# Substitutions in a nanobody against a Hydrogenophaga protein

The target is a carboxypeptidase regulatory-like domain-containing protein from Hydrogenophaga, or possibly one domain of it.

Target sequence: MPPFLSRPAARWAPVLLTGALAWPGLSSAHSLLLVCQPAADNMVQCKGEFSDGSDAAGMAVSVKAYDERVLAKGTLGGDSTWRFHPPEGEYFVRLEDGGEHSVEVDHTDVKP

Starting nanobody (VHH, 119 residues): QWQLVESGGGLVQAGGSLRLSCTASGFPGTINKMGWYRQTAGNEREWVAFIYSGGTTFYADSVKGRFTISRDNAKNTVYLQMNSLKPEDTAVYYCAATVRYTRIISRYWGQGTPVTVSS

Modelled complex:
């Protein structure tokens, strides 16, 4: 049972090479991915997953203005997707696990 | 290979000033924005200020009018000028950058620099 250490990962990124020798077990890459595309009824549908194929169901997802105002929020459903009505103007979608993993899709990257 | 190198923290009396800096290098993509978060013990990191690649700046309400973020594009460095500091500004300040590679923007963190504002 790995401990629930919800610490930001950023302070450990520069030393990944030395940390690999200290970890028992797996040394696999594990990246969060996010794709957002236009959907029916003038909505946007986003899908999240990890690069190793594991699902991201239940992860926190939000739509934010560039000044970090939260315009919409929710969690990825059982199919690892989430839909929202796009706001007017500039925004981005953020998917995060509350810890080390965080990715965003800018509104200009919402494409088929 | 990438780096975010922070400096400028320390101990200062209430009403004083500090200037933080953060230099970015070695990222595989294009920096989307850079700025600062801060964190107190037992709490989540909260954003403070950031500047987008196009030059637009944003500030948390708690720091507006007291903090100014700026960028030196030639050095890939952002600065946070913190004036009129209050004891509630005491935190570890983390430089953060978001970097676009293909259609995904990822967030990267510096090591953090402690700031203590004594009353």
């Amino acid at each position: 049972m790995p401990p629930f250490l919800s610490r930001p990962a950023a302070r450990w990124a520069p030393v990944l090479l030395t940390g690999a020798l200290a970890w028992p077990g797996l040394s696999s890459a594990h990246s969060l991915l996010l794709v957002c595309q236009p959907a029916a009824d003038n909505m946007v549908q986003c899908k999240g997953e990890f690069s190793d194929g594991s699902d991201a169901a239940g992860m926190a997802v939000s739509v934010k203005a560039y000044d970090e105002r939260v315009l919409a929020k929710g969690t990825l459903g059982g199919d690892s997707t989430w839909r929202f009505h796009p706001p007017e103007g500039e925004y981005f979608v953020r998917l995060e696990d509350g810890g080390e993993h965080s990715v965003e899709v800018d509104h200009t990257d919402v494409k088929p | 290979q990438w780096q975010l190198v922070e400096s400028g923290g320390g101990l200062v009396q209430a009403g004083g000033s500090l200037r933080l800096s953060c230099t970015a290098s070695g990222f595989p993509g294009t920096i989307n924005k850079m700025g600062w978060y801060r964190q107190t013990a037992g709490n989540e990191r909260e954003w403070v200020a950031f500047i987008y690649s196009g030059g637009t700046t944003f500030y948390a309400d708690s720091v507006k009018g007291r903090f100014t973020i700026s960028r030196d594009n030639a050095k890939n460095t952002v600065y946070l000028q913190m004036n009129s500091l209050k004891p509630e500004d005491t935190a570890v300040y983390y430089c953060a950058a978001t970097v676009r590679y293909t259609r995904i923007i990822s967030r990267y963190w510096g090591q953090g620099t402690p700031v203590t504002v004594s009353s």

The site combines target strands, which include L33, R94, E96 and S102 through E104, with loops bearing Y66, D67, E68, D109 and K111. At the start, the binder's CDR3 lies along the strands and reaches target D109, while binder K33, W47, Y52 and F58 meet the Y66 loop. Numbering is sequential along each chain and follows no antibody scheme.

All structures and effects on binding here are a prediction model's presumably reasonable guesses, and none is measured.

## Y52F

Problem: Binder Y52, in CDR2, rests against target Y66 and hydrogen-bonds to its backbone. Is Y52F bad news for predicted binding?

Solution: Yes, predicted binding suffers greatly, and the start remains the running best. The variant cannot be placed reliably on the target. Phenylalanine lacks only the hydroxyl, which suggests that this group helps seat the starting design.

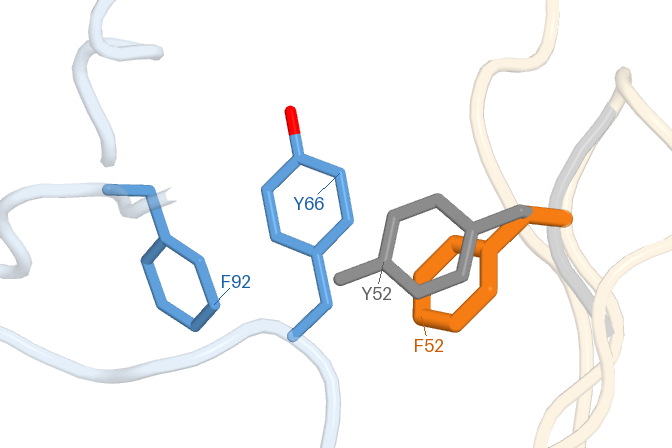
Y52F laid onto the earlier design's pose, with the old side chain in gray, the new one in orange and target Y66 and F92 in blue. These views use one predicted model apiece and draw its polar contacts as dashes; only those that persist from model to model count as bonds in the text.

## Y108I

Problem: Binder Y108, in CDR3, has no consistent contact with the target. Would the Y108I variant be expected to bind less well than the running best?

Solution: Yes, far less well, so it is dropped. No dependable binding pose emerges. No lost contact explains this, though the tyrosine may support the shape of CDR3.

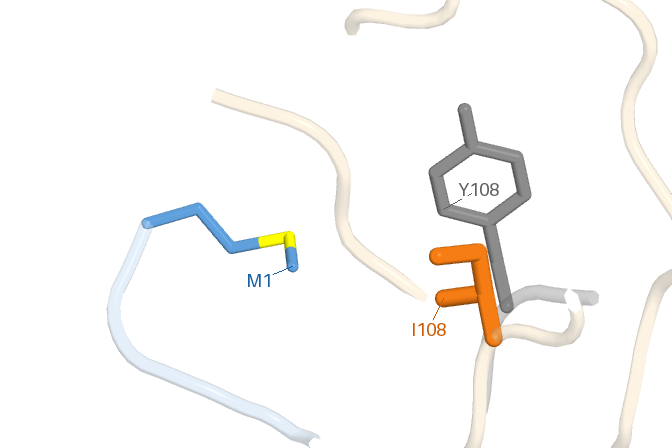
Y108I, shown with target M1.

## F58Y

Problem: Binder F58, in CDR2, lies against target Y66 and D67. How does the F58Y variant compare with the running best in predicted affinity?

Solution: It is predicted to outperform the start and becomes the running best. Y58 touches the same two residues, but the binder shifts. A hydroxyl may suit this partly polar loop, although it makes no evident new hydrogen bond.

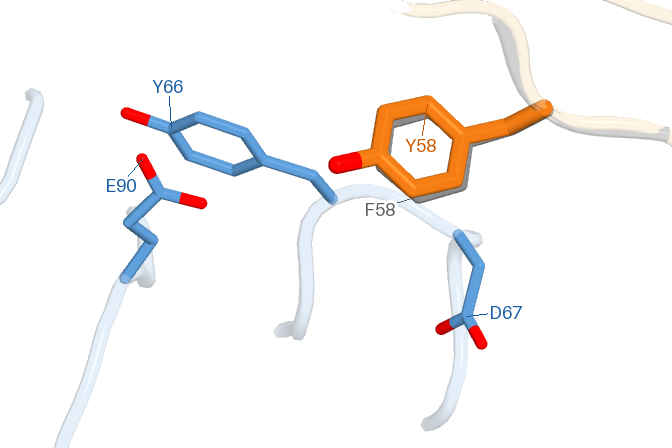
F58Y with target Y66, D67 and E90, the old binder laid onto the new pose.

## Y52I

Problem: In the running best, binder Y52 still leans on target Y66, now without the hydrogen bond. Is modelled binding better after Y52I, or not?

Solution: It is far worse in the model, and Y52 stays. Again the pose is uncertain. Since neither phenylalanine nor isoleucine can stand in, the position seems to need the whole tyrosine, even though its hydrogen bond is absent from the running best.

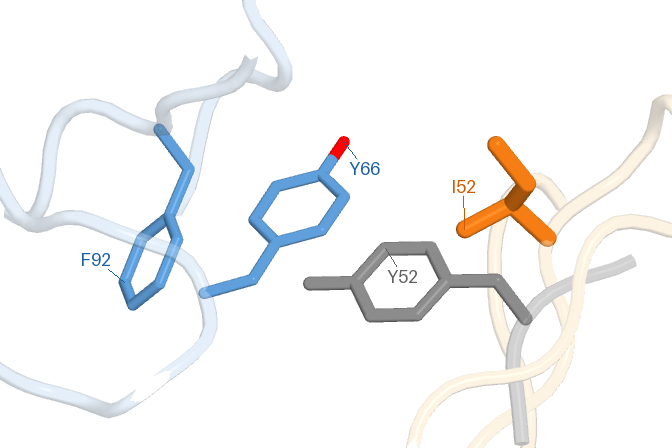
Y52I, shown with target Y66 and F92.

## Y108S

Problem: Binder Y108 still has no regular partner on the target. Can the Y108S variant out-bind the running best in the prediction?

Solution: No, it falls far short and is discarded. Serine finds no partner either, while the pose moves and binder R107 comes against target R94. With both a hydrophobic and a small polar replacement faring badly, an indirect structural role for the tyrosine is plausible.

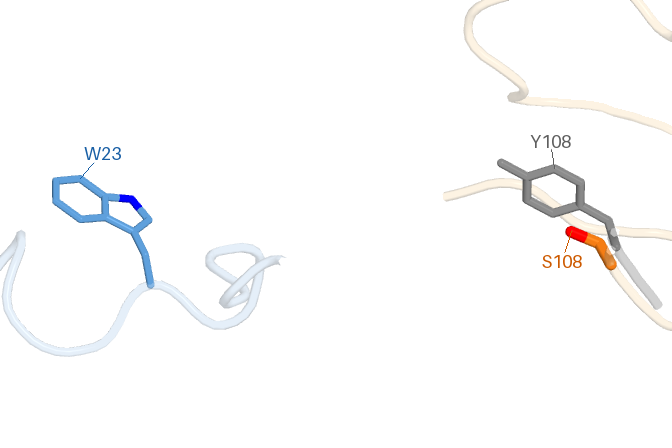
Y108S, shown with target W23.

## T30F

Problem: Binder T30, in CDR1, makes no lasting target contact. Does T30F spell trouble for predicted binding?

Solution: Yes, predicted binding suffers, so T30 is kept. Phenylalanine gains no stable contact, and the binder changes position. The bulky ring may disturb CDR1, but the contacts leave the cause open.

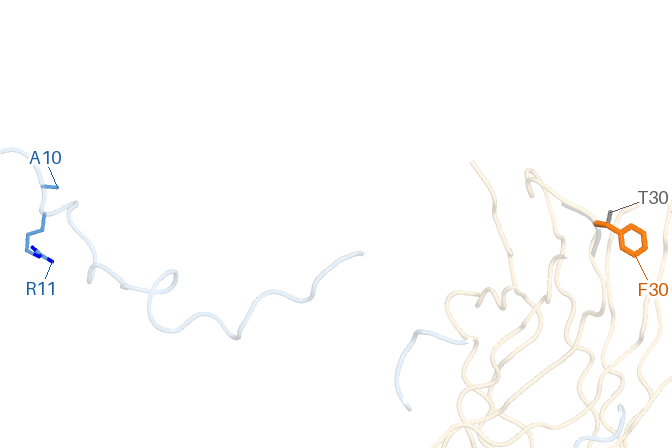
T30F, shown with target A10 and R11.

## Y101L

Problem: Binder Y101 sits in CDR3 without consistently touching the target. Would the Y101L variant be predicted to bind less well than the running best?

Solution: No, about as well, and it is not carried forward. Leucine is equally unengaged. Unlike that of binder Y108, this ring appears dispensable, so a lack of contacts alone says little about what can be replaced.

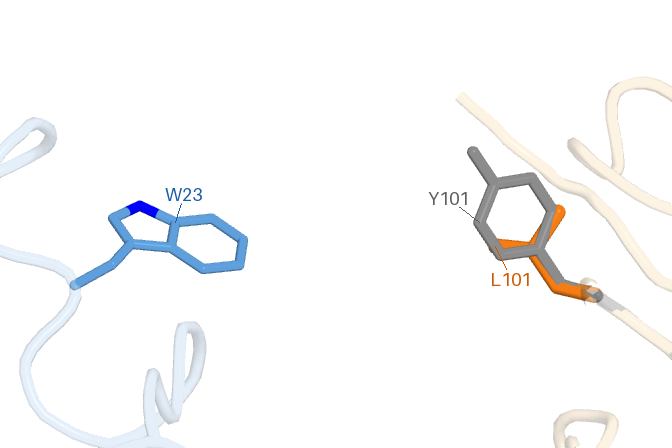
Y101L, shown with target W23.

## S106V

Problem: Binder S106, in CDR3, only grazes target S102 and V103. How does the computed affinity of the S106V variant compare with that of the running best?

Solution: It comes out higher, and S106V joins F58Y in the running best. Valine touches the same residues just as lightly, but the pose adjusts and binder R107 gains a backbone-to-backbone hydrogen bond with target S102. Valine favors an extended backbone, which may help CDR3 pair with the target strand.

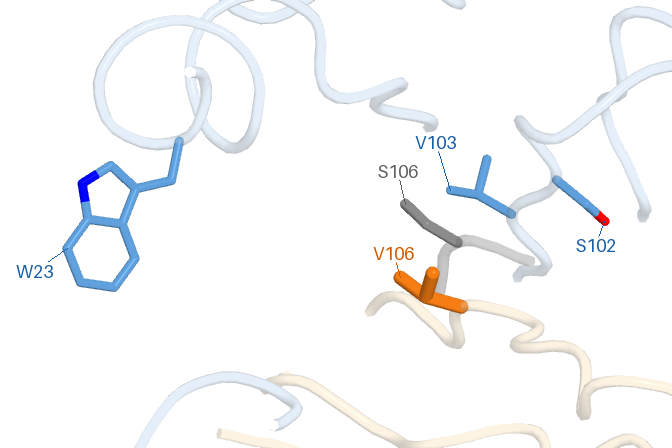
S106V, shown with target W23, S102 and V103.

## T98Y

Problem: Binder T98, in CDR3, scarcely reaches target E104. Is predicted binding better after T98Y, or not?

Solution: Yes, it is predicted to be far better, and T98Y enters the running best. Y98 presses against target E104. Binder R107 also gains a hydrogen bond to the backbone of target G99 and is no longer close to the positive target R94. The larger side chain probably fills space at the interface, and reduced repulsion may add to the benefit.

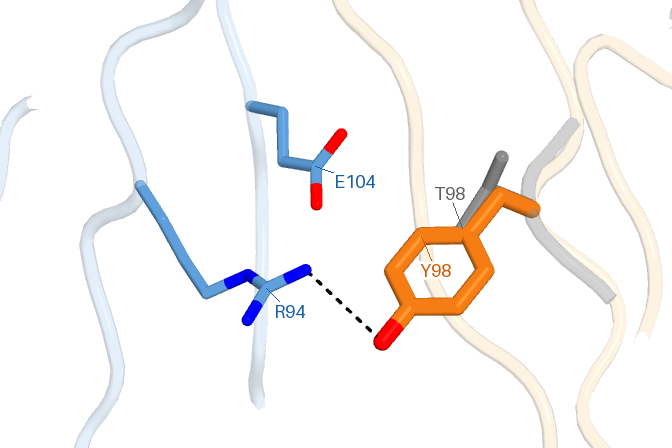
T98Y, shown with target R94 and E104.

## T102D

Problem: Binder T102, in CDR3, brushes target D109. Is T102D bad news for modelled binding?

Solution: No, it is neutral news, and T102 stays. Aspartate has no persistent target contact, which suggests that the original light touch contributes little.

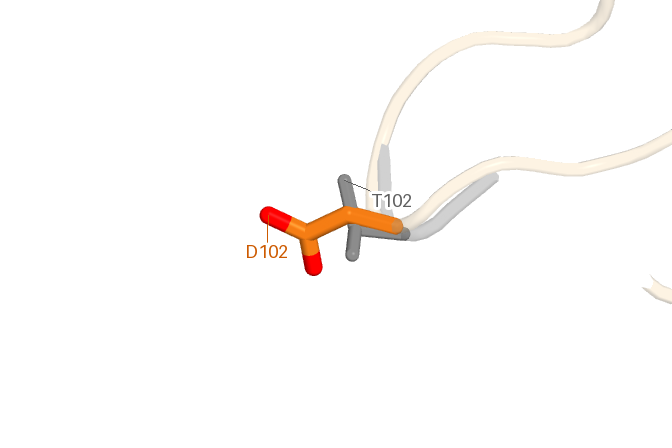
T102D, with no target residue near enough to be drawn.

## F50H

Problem: Binder F50, in CDR2, sits against target E68. Would the F50H variant be expected to bind less well than the running best?

Solution: No, about as well, so the running best is unchanged. Histidine keeps the contact with E68, and its smaller, more polar ring apparently serves equally.

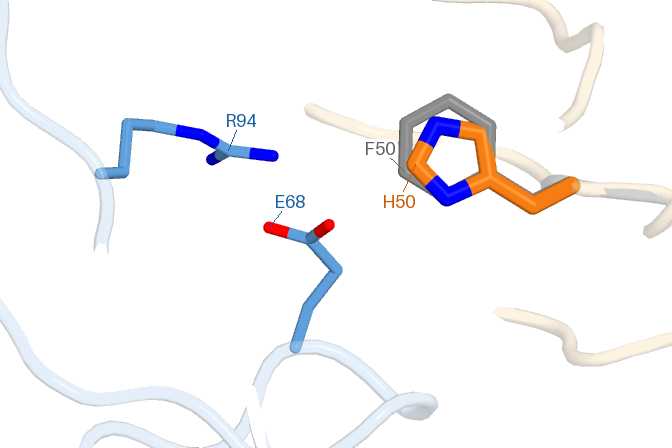
F50H, shown with target E68 and R94.

## Y98F

Problem: Binder Y98 lies against target E104. How does the Y98F variant compare with the running best in predicted affinity?

Solution: It is a close match, and Y98 is retained. Phenylalanine meets E104 too. The advantage over threonine therefore probably comes from the ring, with little owed to the hydroxyl.

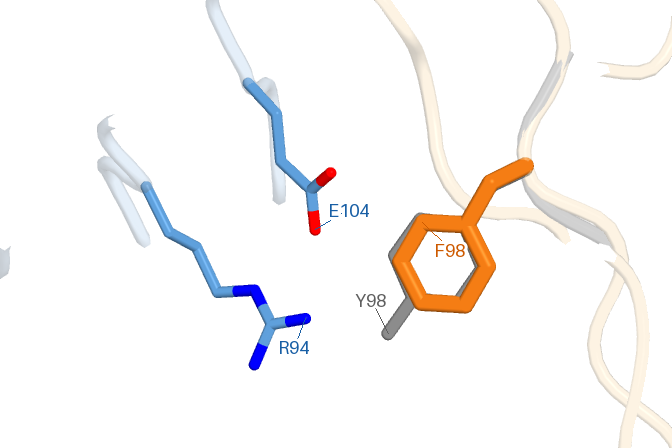
Y98F, shown with target R94 and E104.

## F50K

Problem: Binder F50 sets an uncharged ring against the acidic target E68. Is computed binding better after F50K, or not?

Solution: It is essentially unchanged, and F50 stays. Lysine keeps the contact, forms a salt bridge with E68 and hydrogen-bonds to the backbone of target Y66. The cost of stripping water from a flexible, charged side chain may cancel those gains.

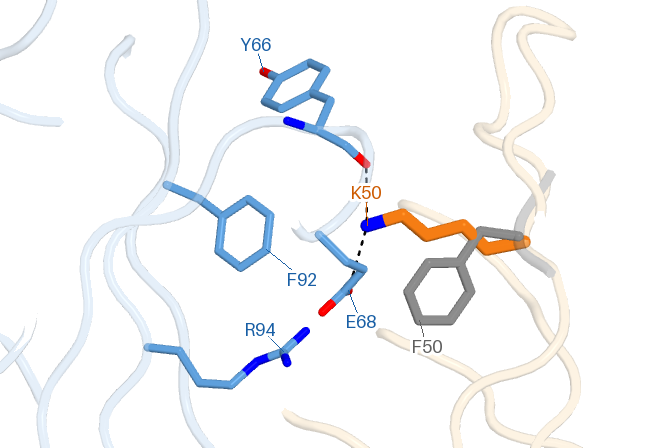
F50K, shown with target Y66, E68, F92 and R94.

## I105K

Problem: Binder I105, in CDR3, rests on target E104, and their backbones share a hydrogen bond. Can the I105K variant out-bind the running best in the model?

Solution: No, it ties and is not adopted. Lysine preserves both interactions and adds a salt bridge to E104, while binder Y98 now touches and hydrogen-bonds to target S102. The new charge pair may be too exposed to water to add much.

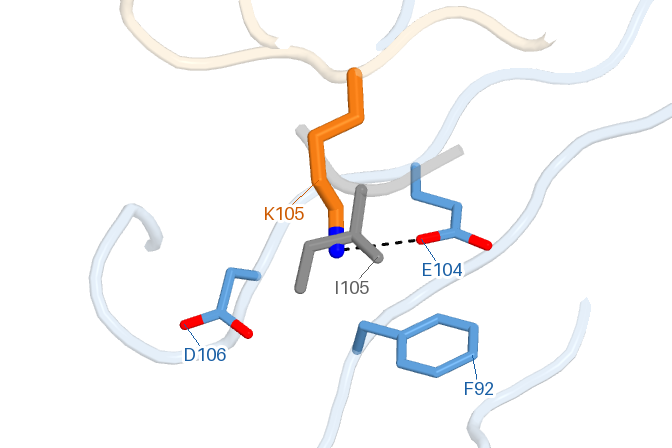
I105K, shown with target F92, E104 and D106.

## I105S

Problem: Binder I105 meets target E104 through both packing and a backbone hydrogen bond. Is I105S bad news for predicted binding?

Solution: No, the prediction is about the same, and I105 remains. Serine loses the packing but keeps the backbone bond. Binder Y98 gains contact and a hydrogen bond with target S102, and binder V106 settles against target V103. These may compensate, but the backbone bond shared by isoleucine, lysine and serine is probably what matters here.

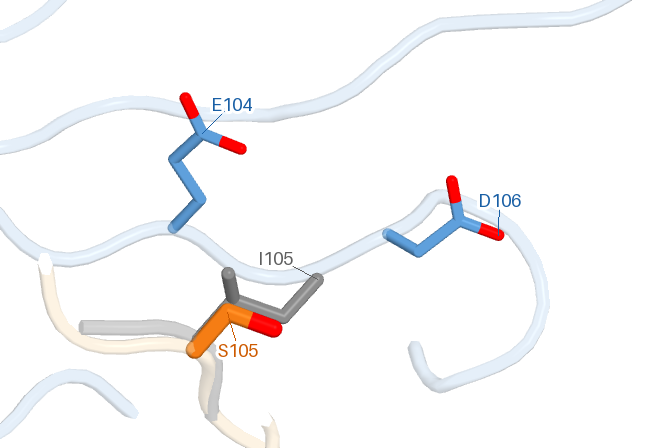
I105S, shown with target E104 and D106.

## R107I

Problem: Binder R107, in CDR3, forms a salt bridge with target E96 and a hydrogen bond to the backbone of target G99. It also lies against target S102, bonded backbone to backbone. Would the R107I variant be predicted to bind less well than the running best?

Solution: Yes, far less well, and it is rejected. Isoleucine keeps both S102 interactions but loses those with E96 and G99. A branched hydrocarbon probably fits these polar surroundings poorly.

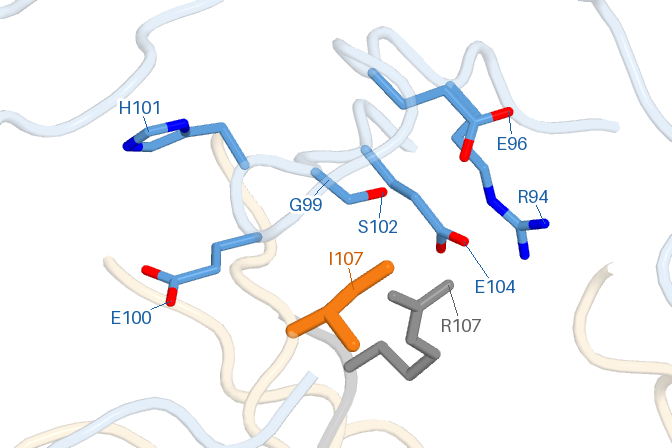
R107I, shown with target residues including R94, E96, G99 and S102.

## R107N

Problem: Binder R107 links target E96, G99 and S102. How does the R107N variant compare with the running best in modelled affinity?

Solution: It matches closely, and R107 is kept. Asparagine also loses E96 and G99, but it retains the S102 interactions and adds another hydrogen bond there. Set beside isoleucine, this suggests that a hydrogen-bonding side chain matters more than the salt bridge itself.

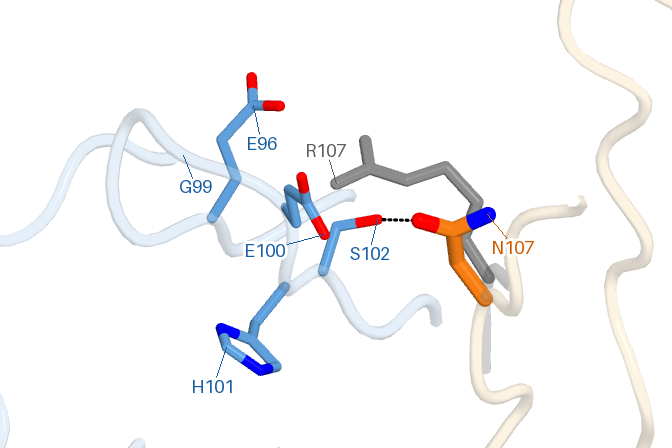
R107N, shown with target E96, G99, E100, H101 and S102.

## F58Y+T98Y+S106V

The best design overall carries F58Y+T98Y+S106V. It is predicted to bind far better than the start, and its interface is modelled with confidence.

Final sequence: QWQLVESGGGLVQAGGSLRLSCTASGFPGTINKMGWYRQTAGNEREWVAFIYSGGTTYYADSVKGRFTISRDNAKNTVYLQMNSLKPEDTAVYYCAAYVRYTRIIVRYWGQGTPVTVSS

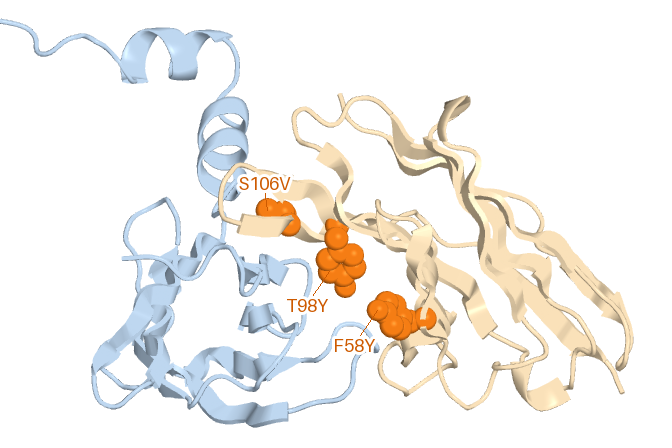
The whole final complex, with the target in pale blue, the binder in pale orange and the side chains of F58Y+T98Y+S106V as orange spheres.

## What this target wants from a binder

The predictions favor a CDR3 that pairs with the target strand, with the backbones of binder positions 105 and 107 bonded to target E104 and S102. They prefer valine over serine at binder position 106, an aromatic ring at 98 against target E104, and a hydrogen-bonding side chain, arginine or asparagine, at 107. Against the target's Y66 loop, they favor tyrosine at binder positions 52 and 58.

Other modelled contacts are untested by substitution. Binder K33 forms salt bridges with target E68 and E104, as binder R100 does with target D109. Binder W47 covers target D67 and E68, and binder I104 meets the hydrophobic target L33, L34 and V103.

In the binder, the predictions argue against replacing Y52 or Y108, or placing phenylalanine at 30 or isoleucine at 107. Positions 50, 101, 102 and 105 tolerate the changes tried, but extra salt bridges from 50 or 105 bring no predicted gain, even on this acidic surface.